Scientist: Let me put both chains down first. The target is a glutaredoxin domain-containing protein from a viral metagenome, possibly one domain of a longer chain: MDYLQPMDGIYTIYTRSGCSYCKMVMELLKHENPAVDEVCCDEYIAHSKPQFFQFIKQIAGKEHKTFPVVFLDREFIGGYTETKAFLEYLDTLPKS
The starting binder is a nanobody, numbered straight along the chain rather than by an antibody scheme: EVQLVESGGGLVQAGGSLRLSCVASGITLRGRELAWYRQPPGNERDWVATIIIGVTRYADSVKGRFTVSRDNAKNTLYLQMNSLEPEDTATYYCWDQESRIWGQGTLVTVSS

Computed backbone of the complex, before any changes:
């Protein structure tokens, strides 16, 4: 199974149908620049859920077996909770 | 042993440009929160810019003039400084948040 890879320079979000947190993270990130790339994983999961999450483990460098799966610039962030925390942390950075 | 080494500082006339480099050893910069700070003569160290993954943030005094970037292949953090002003005169330091290590600094002097 050939899985779509995370993209450079933008958010890549792996989602599934019926995922409330996937919708929430998409809305959260639409207010951001850069652009957002959504990868619907329904067919990946239908083929093999364990194989899909092994792929995620390889590219994330850790186990993550829930949706959404969020990357920025090919680097793993996490799910909804981690993405929200990351954005909140960015808001705390010094400005001047 | 973790080391950050800044370079590229020097004397430049107001309105000029300079590119600073920060080469890391003992750590891989990819995925890290990294920052540039500057210390004007006789003053405290001030935040200049941060890069975390693909997100950049800038102090208001440098926004639109300075650009932070990272070249993961060279394990190097950059600061491109354009439209330099005498108030930009300082020793510039790179900072790695995770290791809490500073570089040794590189002096930038902007003359009018």
């Amino acid at each position: 199974m050939d899985y779509l890879q995370p993209m450079d320079g933008i958010y890549t979000i792996y989602t599934r149908s019926g995922c409330s947190y996937c919708k929430m993270v998409m809305e959260l990130l639409k207010h951001e620049n850069p652009a957002v790339d959504e990868v619907c994983c329904d067919e990946y999961i239908a083929h093999s859920k364990p194989q899909f999450f092994q792929f995620i483990k390889q590219i994330a460098g850790k186990e993550h077996k829930t949706f959404p799966v969020v990357f920025l610039d090919r680097e793993f962030i996490g799910g909804y909770t981690e993405t929200k925390a990351f954005l909140e942390y960015l808001d705390t950075l010094p400005k001047s | 042993e973790v080391q950050l080494v800044e370079s590229g500082g020097g004397l430049v006339q107001a309105g000029g440009s300079l590119r600073l480099s920060c080469v890391a050893s003992g750590i891989t910069l990819r995925g890290r929160e990294l920052a540039w700070y500057r210390q004007p003569p006789g003053n405290e160290r001030d935040w200049v810019a941060t890069i975390i993954i693909g997100v950049t943030r800038y102090a208001d005094s440098v926004k639109g003039r300075f650009t932070v970037s990272r070249d993961n292949a060279k394990n190097t953090l950059y600061l491109q400084m354009n439209s330099l002003e005498p108030e930009d005169t300082a020793t510039y330091y790179c900072w790695d948040q995770e290791s809490r290590i500073w570089g040794q600094g590189t002096l930038v002097t902007v003359s009018s």
Which part of the target does it face?

Colleague: A mostly greasy patch with a few polar and charged spots. Helical Phe86, Tyr89 and Leu90 sit beside strand residues Leu72 and Glu75, with the loop residues Leu93, Pro94, Lys95 and Ser96 at the edge. From the binder, CDR1 supplies Arg30, which forms a salt bridge with target Glu75, and Glu33, which hydrogen-bonds to target Tyr89. CDR2 supplies Ile52, Ile53 and Val55 for the greasy part, and framework Trp47 rests on Pro94. Every structure and every verdict on binding we discuss is computed; none has been measured.

Scientist: The first mutant carries two CDR2 changes, Gly54 to Ala and Thr56 to Lys. Which way does predicted affinity move?

Colleague: Upward; affinity likely rises, and the pair is carried forward. Gly54 only grazes target Leu72 and Asp73, while Ala54 makes steady contact with both. The added methyl probably gives Leu72 more nonpolar surface to meet. Residue 56 has no steady target contact before or after, so the contacts say nothing about what Lys56 contributes, and the two changes aren't tested apart.

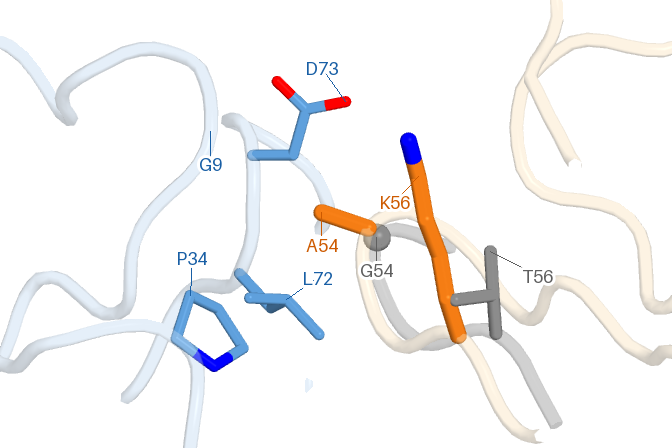
Gly54 to Ala and Thr56 to Lys, with the old side chains gray, the new ones orange, and target residues Gly9, Pro34, Leu72 and Asp73 blue. Each close-up shows one of several predicted models, with close polar atoms joined by dashes; only those that persist from model to model count as bonds in the text.

Scientist: Next, Gly31 to Asn in CDR1 together with Arg57 to Ala in CDR2. What's the likely effect?

Colleague: Likely a large loss in binding, so the incumbent stays. Before the changes, Gly31 lightly brushes target Glu75, and Arg57 lies near target Lys95, a like charge. Removing that repulsion might look helpful, yet the prediction goes the other way. The mutant's pose is too uncertain to read new contacts from, so the cause stays open, as does each change's share.

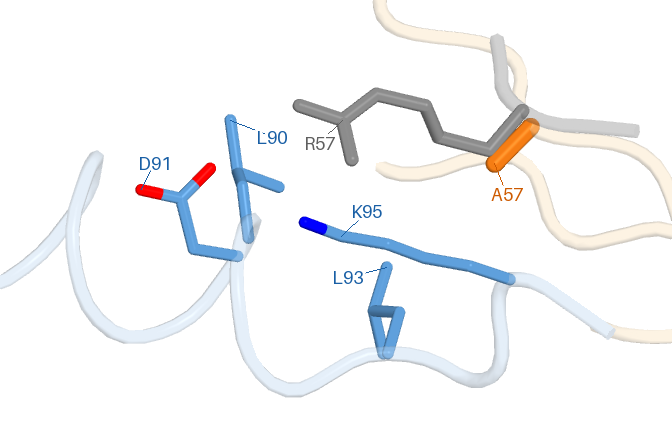
Arg57 to Ala, shown with target residues Leu90, Asp91, Leu93 and Lys95.

Scientist: Now Val55 to Ile, in CDR2. Can it be regarded as beneficial for engaging the target?

Colleague: Yes, it is predicted to be beneficial, and Ile55 joins the incumbent. Val55 rests on target Leu90; Ile55 touches Leu90, Leu72 and Pro34. The likely reason is size: one more carbon gives a greasy pocket more to hold.

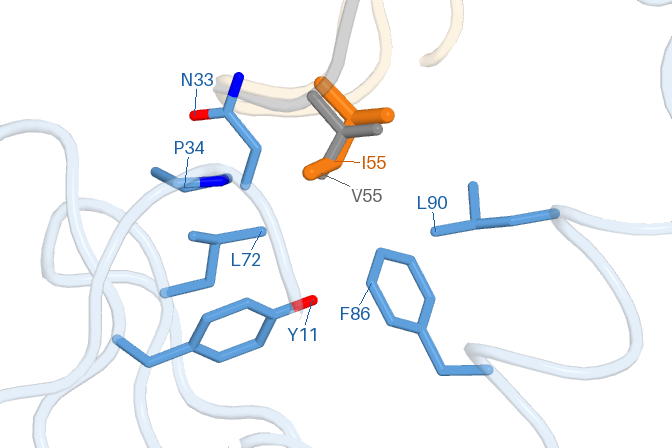
Val55 to Ile, shown with target residues Tyr11, Asn33, Pro34, Leu72, Phe86 and Leu90.

Scientist: Then Ile52 to Pro with Tyr58 to Arg, both in CDR2. Is it correct to say this mutant outperforms the incumbent?

Colleague: Incorrect; it is predicted to underperform by a wide margin, and the incumbent stands. Ile52 lies against target Phe86, Tyr89 and Leu93, whereas Tyr58 has only slight contact with Lys95 and Ser96. Proline is smaller than isoleucine and restricts the backbone, which may cost that greasy contact. Arg58 also brings positive charge near Lys95. No reliable pose emerges for the mutant, so the two effects can't be separated.

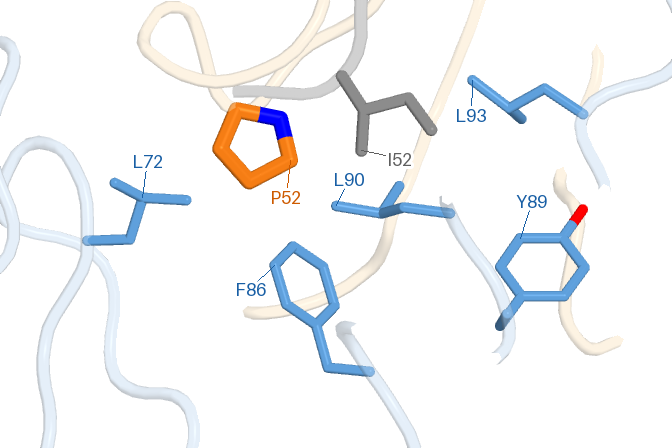
Ile52 to Pro, shown with target residues Leu72, Phe86, Tyr89, Leu90 and Leu93.

Scientist: Same position, different partner: Ile52 to Gly with Ala59 to Leu. Which direction for affinity?

Colleague: Downward; affinity likely drops, and steeply. The incumbent is unchanged. Glycine has no side chain to replace what Ile52 places on Phe86, Tyr89 and Leu93, which is the probable problem. Ala59 merely skims target Ser96, and what Leu59 does there is unclear, because the modelled pose is again unsettled. The blame can't be assigned to either change alone.

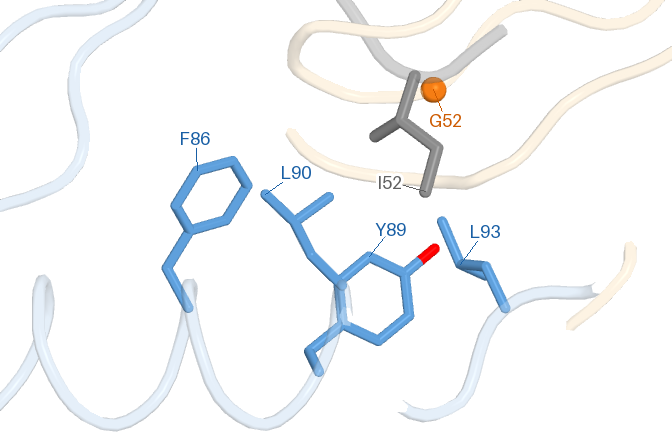
Ile52 to Gly, shown with target residues Phe86, Tyr89, Leu90 and Leu93.

Scientist: Over to CDR1, with Glu33 to Tyr. What's the likely effect?

Colleague: Likely a large loss in binding; Glu33 is kept. Glu33 both touches target Tyr89 and hydrogen-bonds to it. Tyr33 covers Tyr89 and Phe86 but lacks that hydrogen bond. Elsewhere, Thr50 gains Leu93 and Ile52 gains Leu90, while Asp60 loses its hydrogen bond to Ser96. The extra aromatic contact apparently doesn't make up for the lost polar ones.

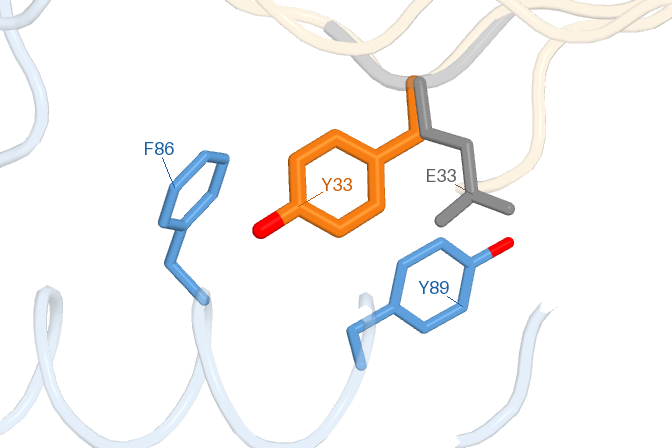
Glu33 to Tyr, with the old binder laid onto the new pose and target residues Phe86 and Tyr89 shown.

Scientist: What about Glu33 to Leu combined with Ile53 to Val in CDR2? Can that be regarded as beneficial?

Colleague: No, it is predicted to be strongly detrimental, and the incumbent holds. Leucine can't supply the hydrogen bond that Glu33 makes to Tyr89. Ile53, which sits on target Leu72, Glu75 and Phe86, becomes a slightly shorter valine. The first loss looks the more serious chemically, but without a dependable pose or a separate test in this mutant, that is only an inference.

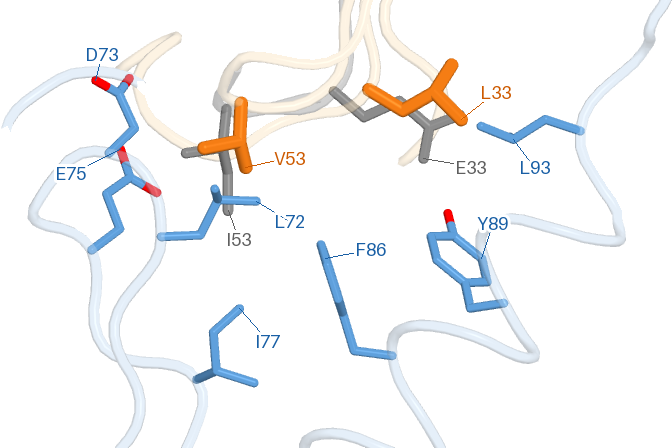
Ile53 to Val and Glu33 to Leu, shown with target residues Leu72, Asp73, Glu75, Ile77, Phe86, Tyr89 and Leu93.

Scientist: Take position 53 alone, then: Ile53 to Leu. Does this mutant outperform the incumbent?

Colleague: Incorrect to say so; predicted performance is on par, and Ile53 stays. Leu53 keeps all three contacts, with Leu72, Glu75 and Phe86. Arg70 gains a salt bridge with target Asp73, while Ile52 lets go of Tyr89. Isoleucine and leucine are equally large and greasy, which probably explains the tie.

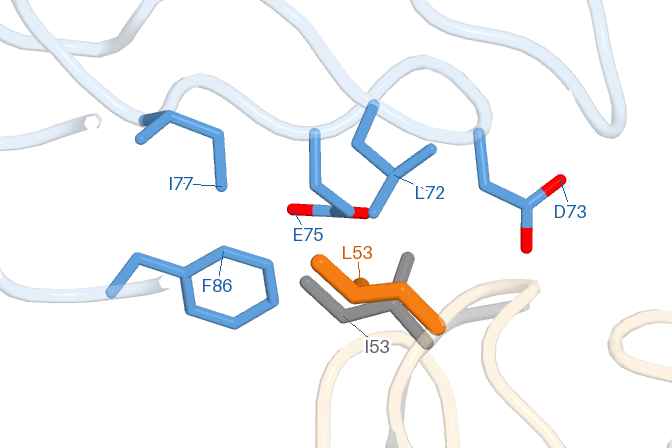
Ile53 to Leu, shown with target residues Leu72, Asp73, Glu75, Ile77 and Phe86.

Scientist: Ile52 to Asn, with nothing else altered. Which way does affinity go?

Colleague: Downward; a large drop is likely, and Ile52 remains. This is a single change, so the predicted loss belongs to it. Asparagine puts a polar amide where isoleucine meets Phe86, Tyr89 and Leu93, a probable mismatch with such greasy surroundings. The mutant's own contacts can't be trusted enough to describe.

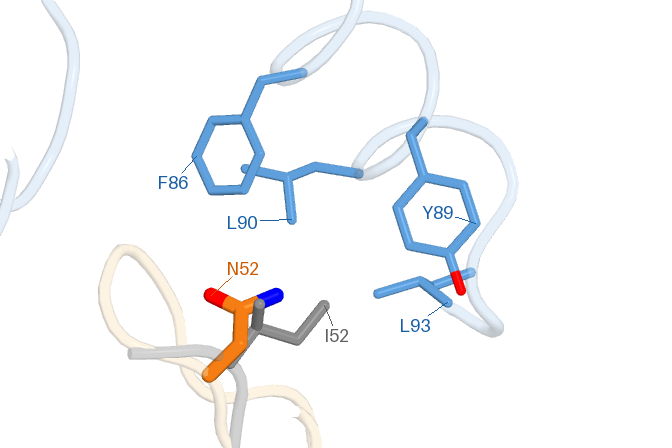
Ile52 to Asn, with the mutant laid onto the earlier design's pose and target residues Phe86, Tyr89, Leu90 and Leu93 shown.

Scientist: And Ile55 to Thr, what's the likely effect?

Colleague: Likely a large loss in binding, so Ile55 stays. Ile55 reaches Pro34, Leu72 and Leu90; Thr55 holds only Leu90. Ile52 picks up contact with Leu90, but that doesn't rescue the prediction. Threonine is smaller and carries a hydroxyl, so it probably fits this nonpolar pocket poorly.

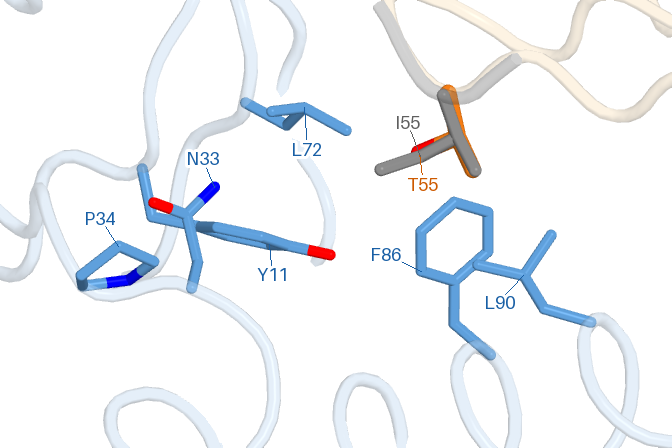
Ile55 to Thr, shown with target residues Tyr11, Asn33, Pro34, Leu72, Phe86 and Leu90.

Scientist: Back to position 33 with a larger aromatic, Glu33 to Trp. Is it beneficial?

Colleague: No, it is predicted to be detrimental, though less severely than tyrosine was. Glu33 stays. Trp33 covers Phe86 and Tyr89 but gives up the hydrogen bond to Tyr89. Arg30 also loses its contact and salt bridge with Glu75. Arg70 forms a salt bridge with Glu75 instead, and Thr50 gains Leu93. On balance, the lost polar contacts seem to matter more than the added ring.

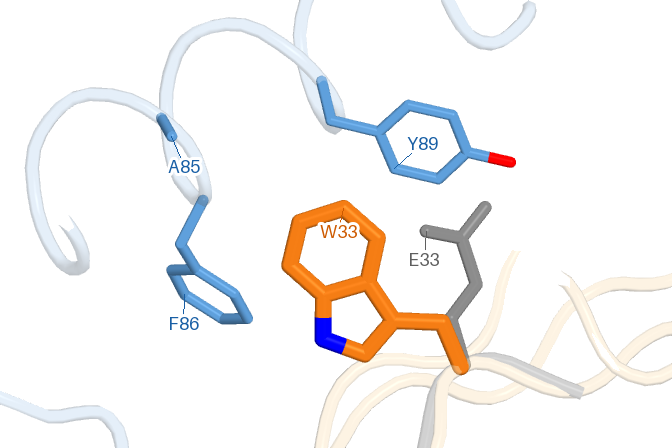
Glu33 to Trp, with the old binder laid onto the new pose and target residues Ala85, Phe86 and Tyr89 shown.

Scientist: Gly31 to Ala in CDR1, by itself. Does the mutant outperform the incumbent?

Colleague: Correct; it is predicted to outperform it, and Ala31 is carried forward. Gly31 hardly meets target Glu75, while Ala31 makes steady contact with it. A methyl group is a small addition, and here it probably fills a little space without crowding.

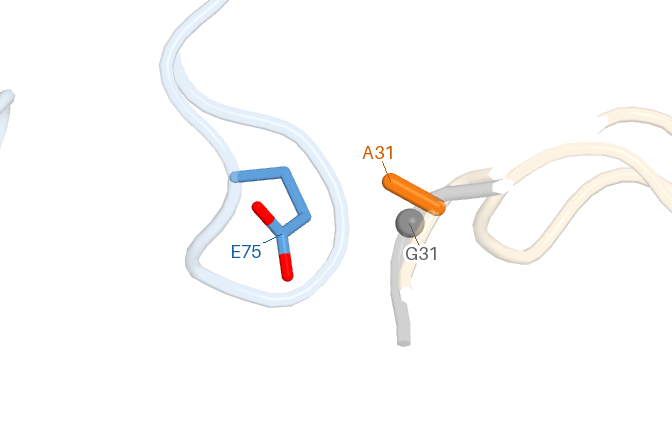
Gly31 to Ala, shown with target residue Glu75.

Scientist: Now a pair, Ile52 to Leu in CDR2 and Arg100 to Gly in CDR3. Which direction?

Colleague: Upward; affinity likely rises, and both changes join the incumbent. Leu52 keeps the contacts with Phe86 and Tyr89, so the greasy character is preserved. Thr50 gains contact with Leu93. Residue 100 has no steady target contact either way. The contacts don't show which change earns the improvement.

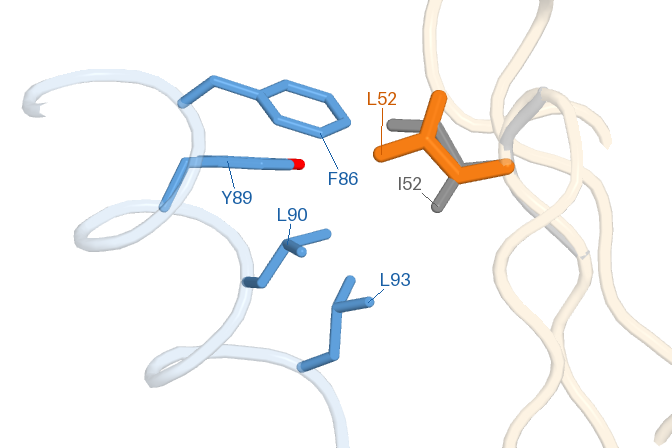
Ile52 to Leu, shown with target residues Phe86, Tyr89, Leu90 and Leu93.

Scientist: With that new background, Ile55 to Thr again. What's the likely effect?

Colleague: Likely a large loss in binding, as before, and the incumbent keeps Ile55. Thr55 retains Leu90 but drops Leu72. Leu52 gains Leu90, and Arg57 gains a hydrogen bond to the backbone of Leu90, yet neither offsets the predicted loss. Smaller, more polar threonine again looks like a poor match.

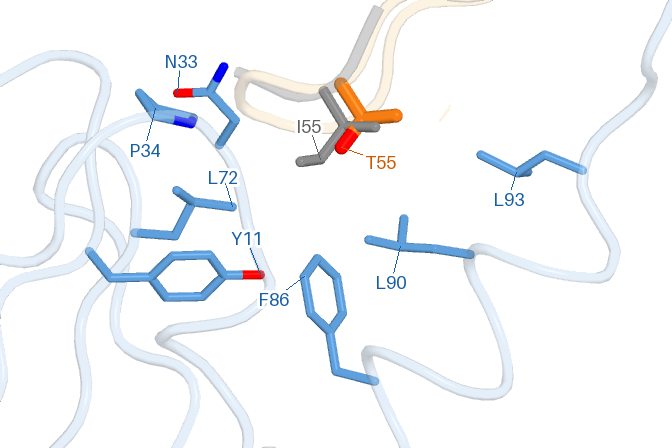
Ile55 to Thr in the newer background, shown with target residues Tyr11, Asn33, Pro34, Leu72, Phe86, Leu90 and Leu93.

Scientist: Glu33 to Leu, this time without a partner. Can it be regarded as beneficial?

Colleague: No, it is predicted to be strongly detrimental, and Glu33 stays. Leu33 still touches Tyr89 and Leu93, so what disappears at this position is the hydrogen bond to Tyr89. Gln97 forms one to Tyr89 instead, and Arg57 bonds to the backbone of Leu90, but Thr50 loses Leu93 and Asp60 loses contact with Ser96. The missing polar group at 33 is the likeliest cause.

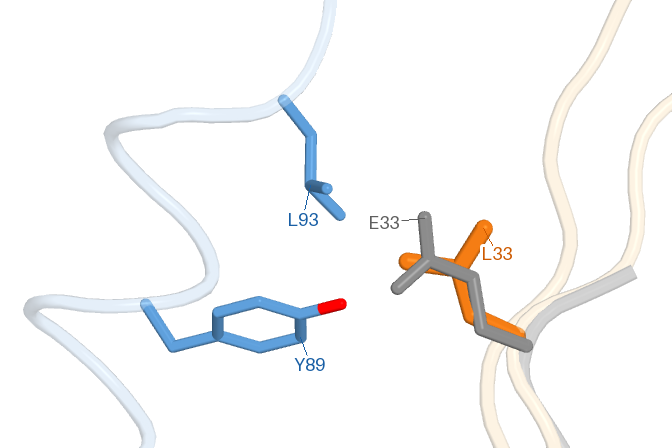
Glu33 to Leu, shown with target residues Tyr89 and Leu93.

Scientist: Thr50 to Ser, at the start of CDR2. Does it outperform the incumbent?

Colleague: Incorrect; it is predicted to underperform badly, so Thr50 stays. Thr50 touches target Leu93, and Ser50 has no steady contact. Serine keeps the hydroxyl but lacks threonine's methyl, so the methyl is probably what serves Leu93. Arg57 again gains its hydrogen bond to the Leu90 backbone, without rescuing the mutant.

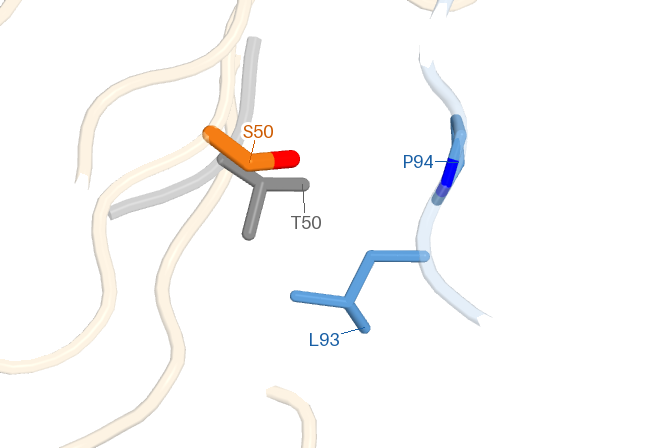
Thr50 to Ser, shown with target residues Leu93 and Pro94.

Scientist: And Ile53 to Thr. Which way does affinity shift?

Colleague: Downward; affinity likely drops, plainly but not drastically, and Ile53 stays. Thr53 keeps Leu72 and Glu75 but loses Phe86. Thr50 also loses Leu93, and Ala54 loses Leu72. A smaller, more polar side chain probably suits Phe86 less well.

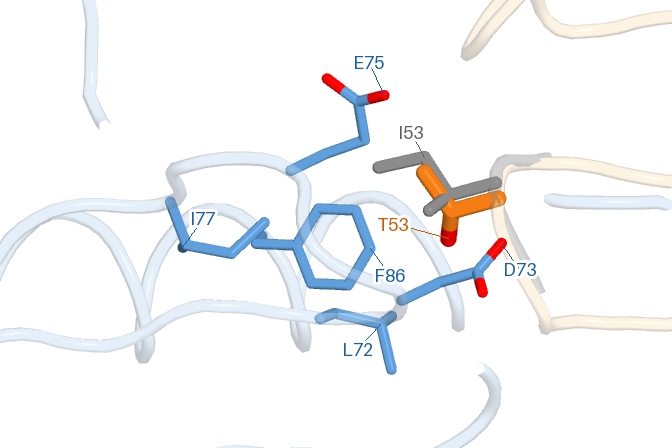
Ile53 to Thr, shown with target residues Leu72, Asp73, Glu75, Ile77 and Phe86.

Scientist: So which design finishes as the overall best?

Colleague: The one with Ala31, Leu52, Ala54, Ile55, Lys56 and Gly100, predicted to bind far better than the start: EVQLVESGGGLVQAGGSLRLSCVASGITLRARELAWYRQPPGNERDWVATILIAIKRYADSVKGRFTVSRDNAKNTLYLQMNSLEPEDTATYYCWDQESGIWGQGTLVTVSS

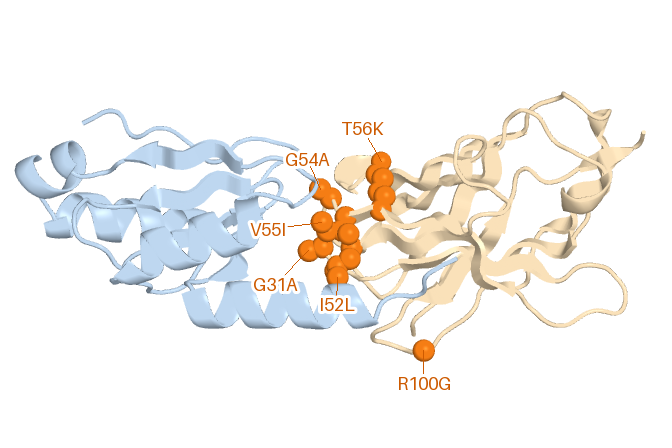
The whole final complex, target pale blue and binder pale orange, with the side chains that differ from the start as orange spheres.

Scientist: What does this target want from a binder, then?

Colleague: The predictions favor a greasy CDR2 with one well-placed acid in CDR1. Position 52 wants a large aliphatic side chain against Phe86 and Tyr89: isoleucine and leucine both serve, while asparagine fails alone and proline and glycine fail in pairs. Position 55 favors isoleucine over valine, and threonine fails there twice. Position 53 accepts isoleucine or leucine but not threonine; valine is unresolved, since it was only tried beside the harmful leucine at 33.

Position 33 should stay glutamate for its hydrogen bond to Tyr89, because tyrosine, tryptophan and leucine all lose ground. Position 50 needs threonine rather than serine, to meet Leu93. Alanine helps at 31, and probably at 54, although that one arrived with Lys56. Arg30 is worth keeping for its salt bridge with Glu75, though no mutant replaces it directly. The credit for Gly100 is equally unsettled.

What to avoid is polar or undersized side chains facing the greasy patch, and trading Glu33's hydrogen bond for more bulk. New contacts elsewhere, such as Arg57 with the Leu90 backbone, don't compensate for those losses in any mutant here.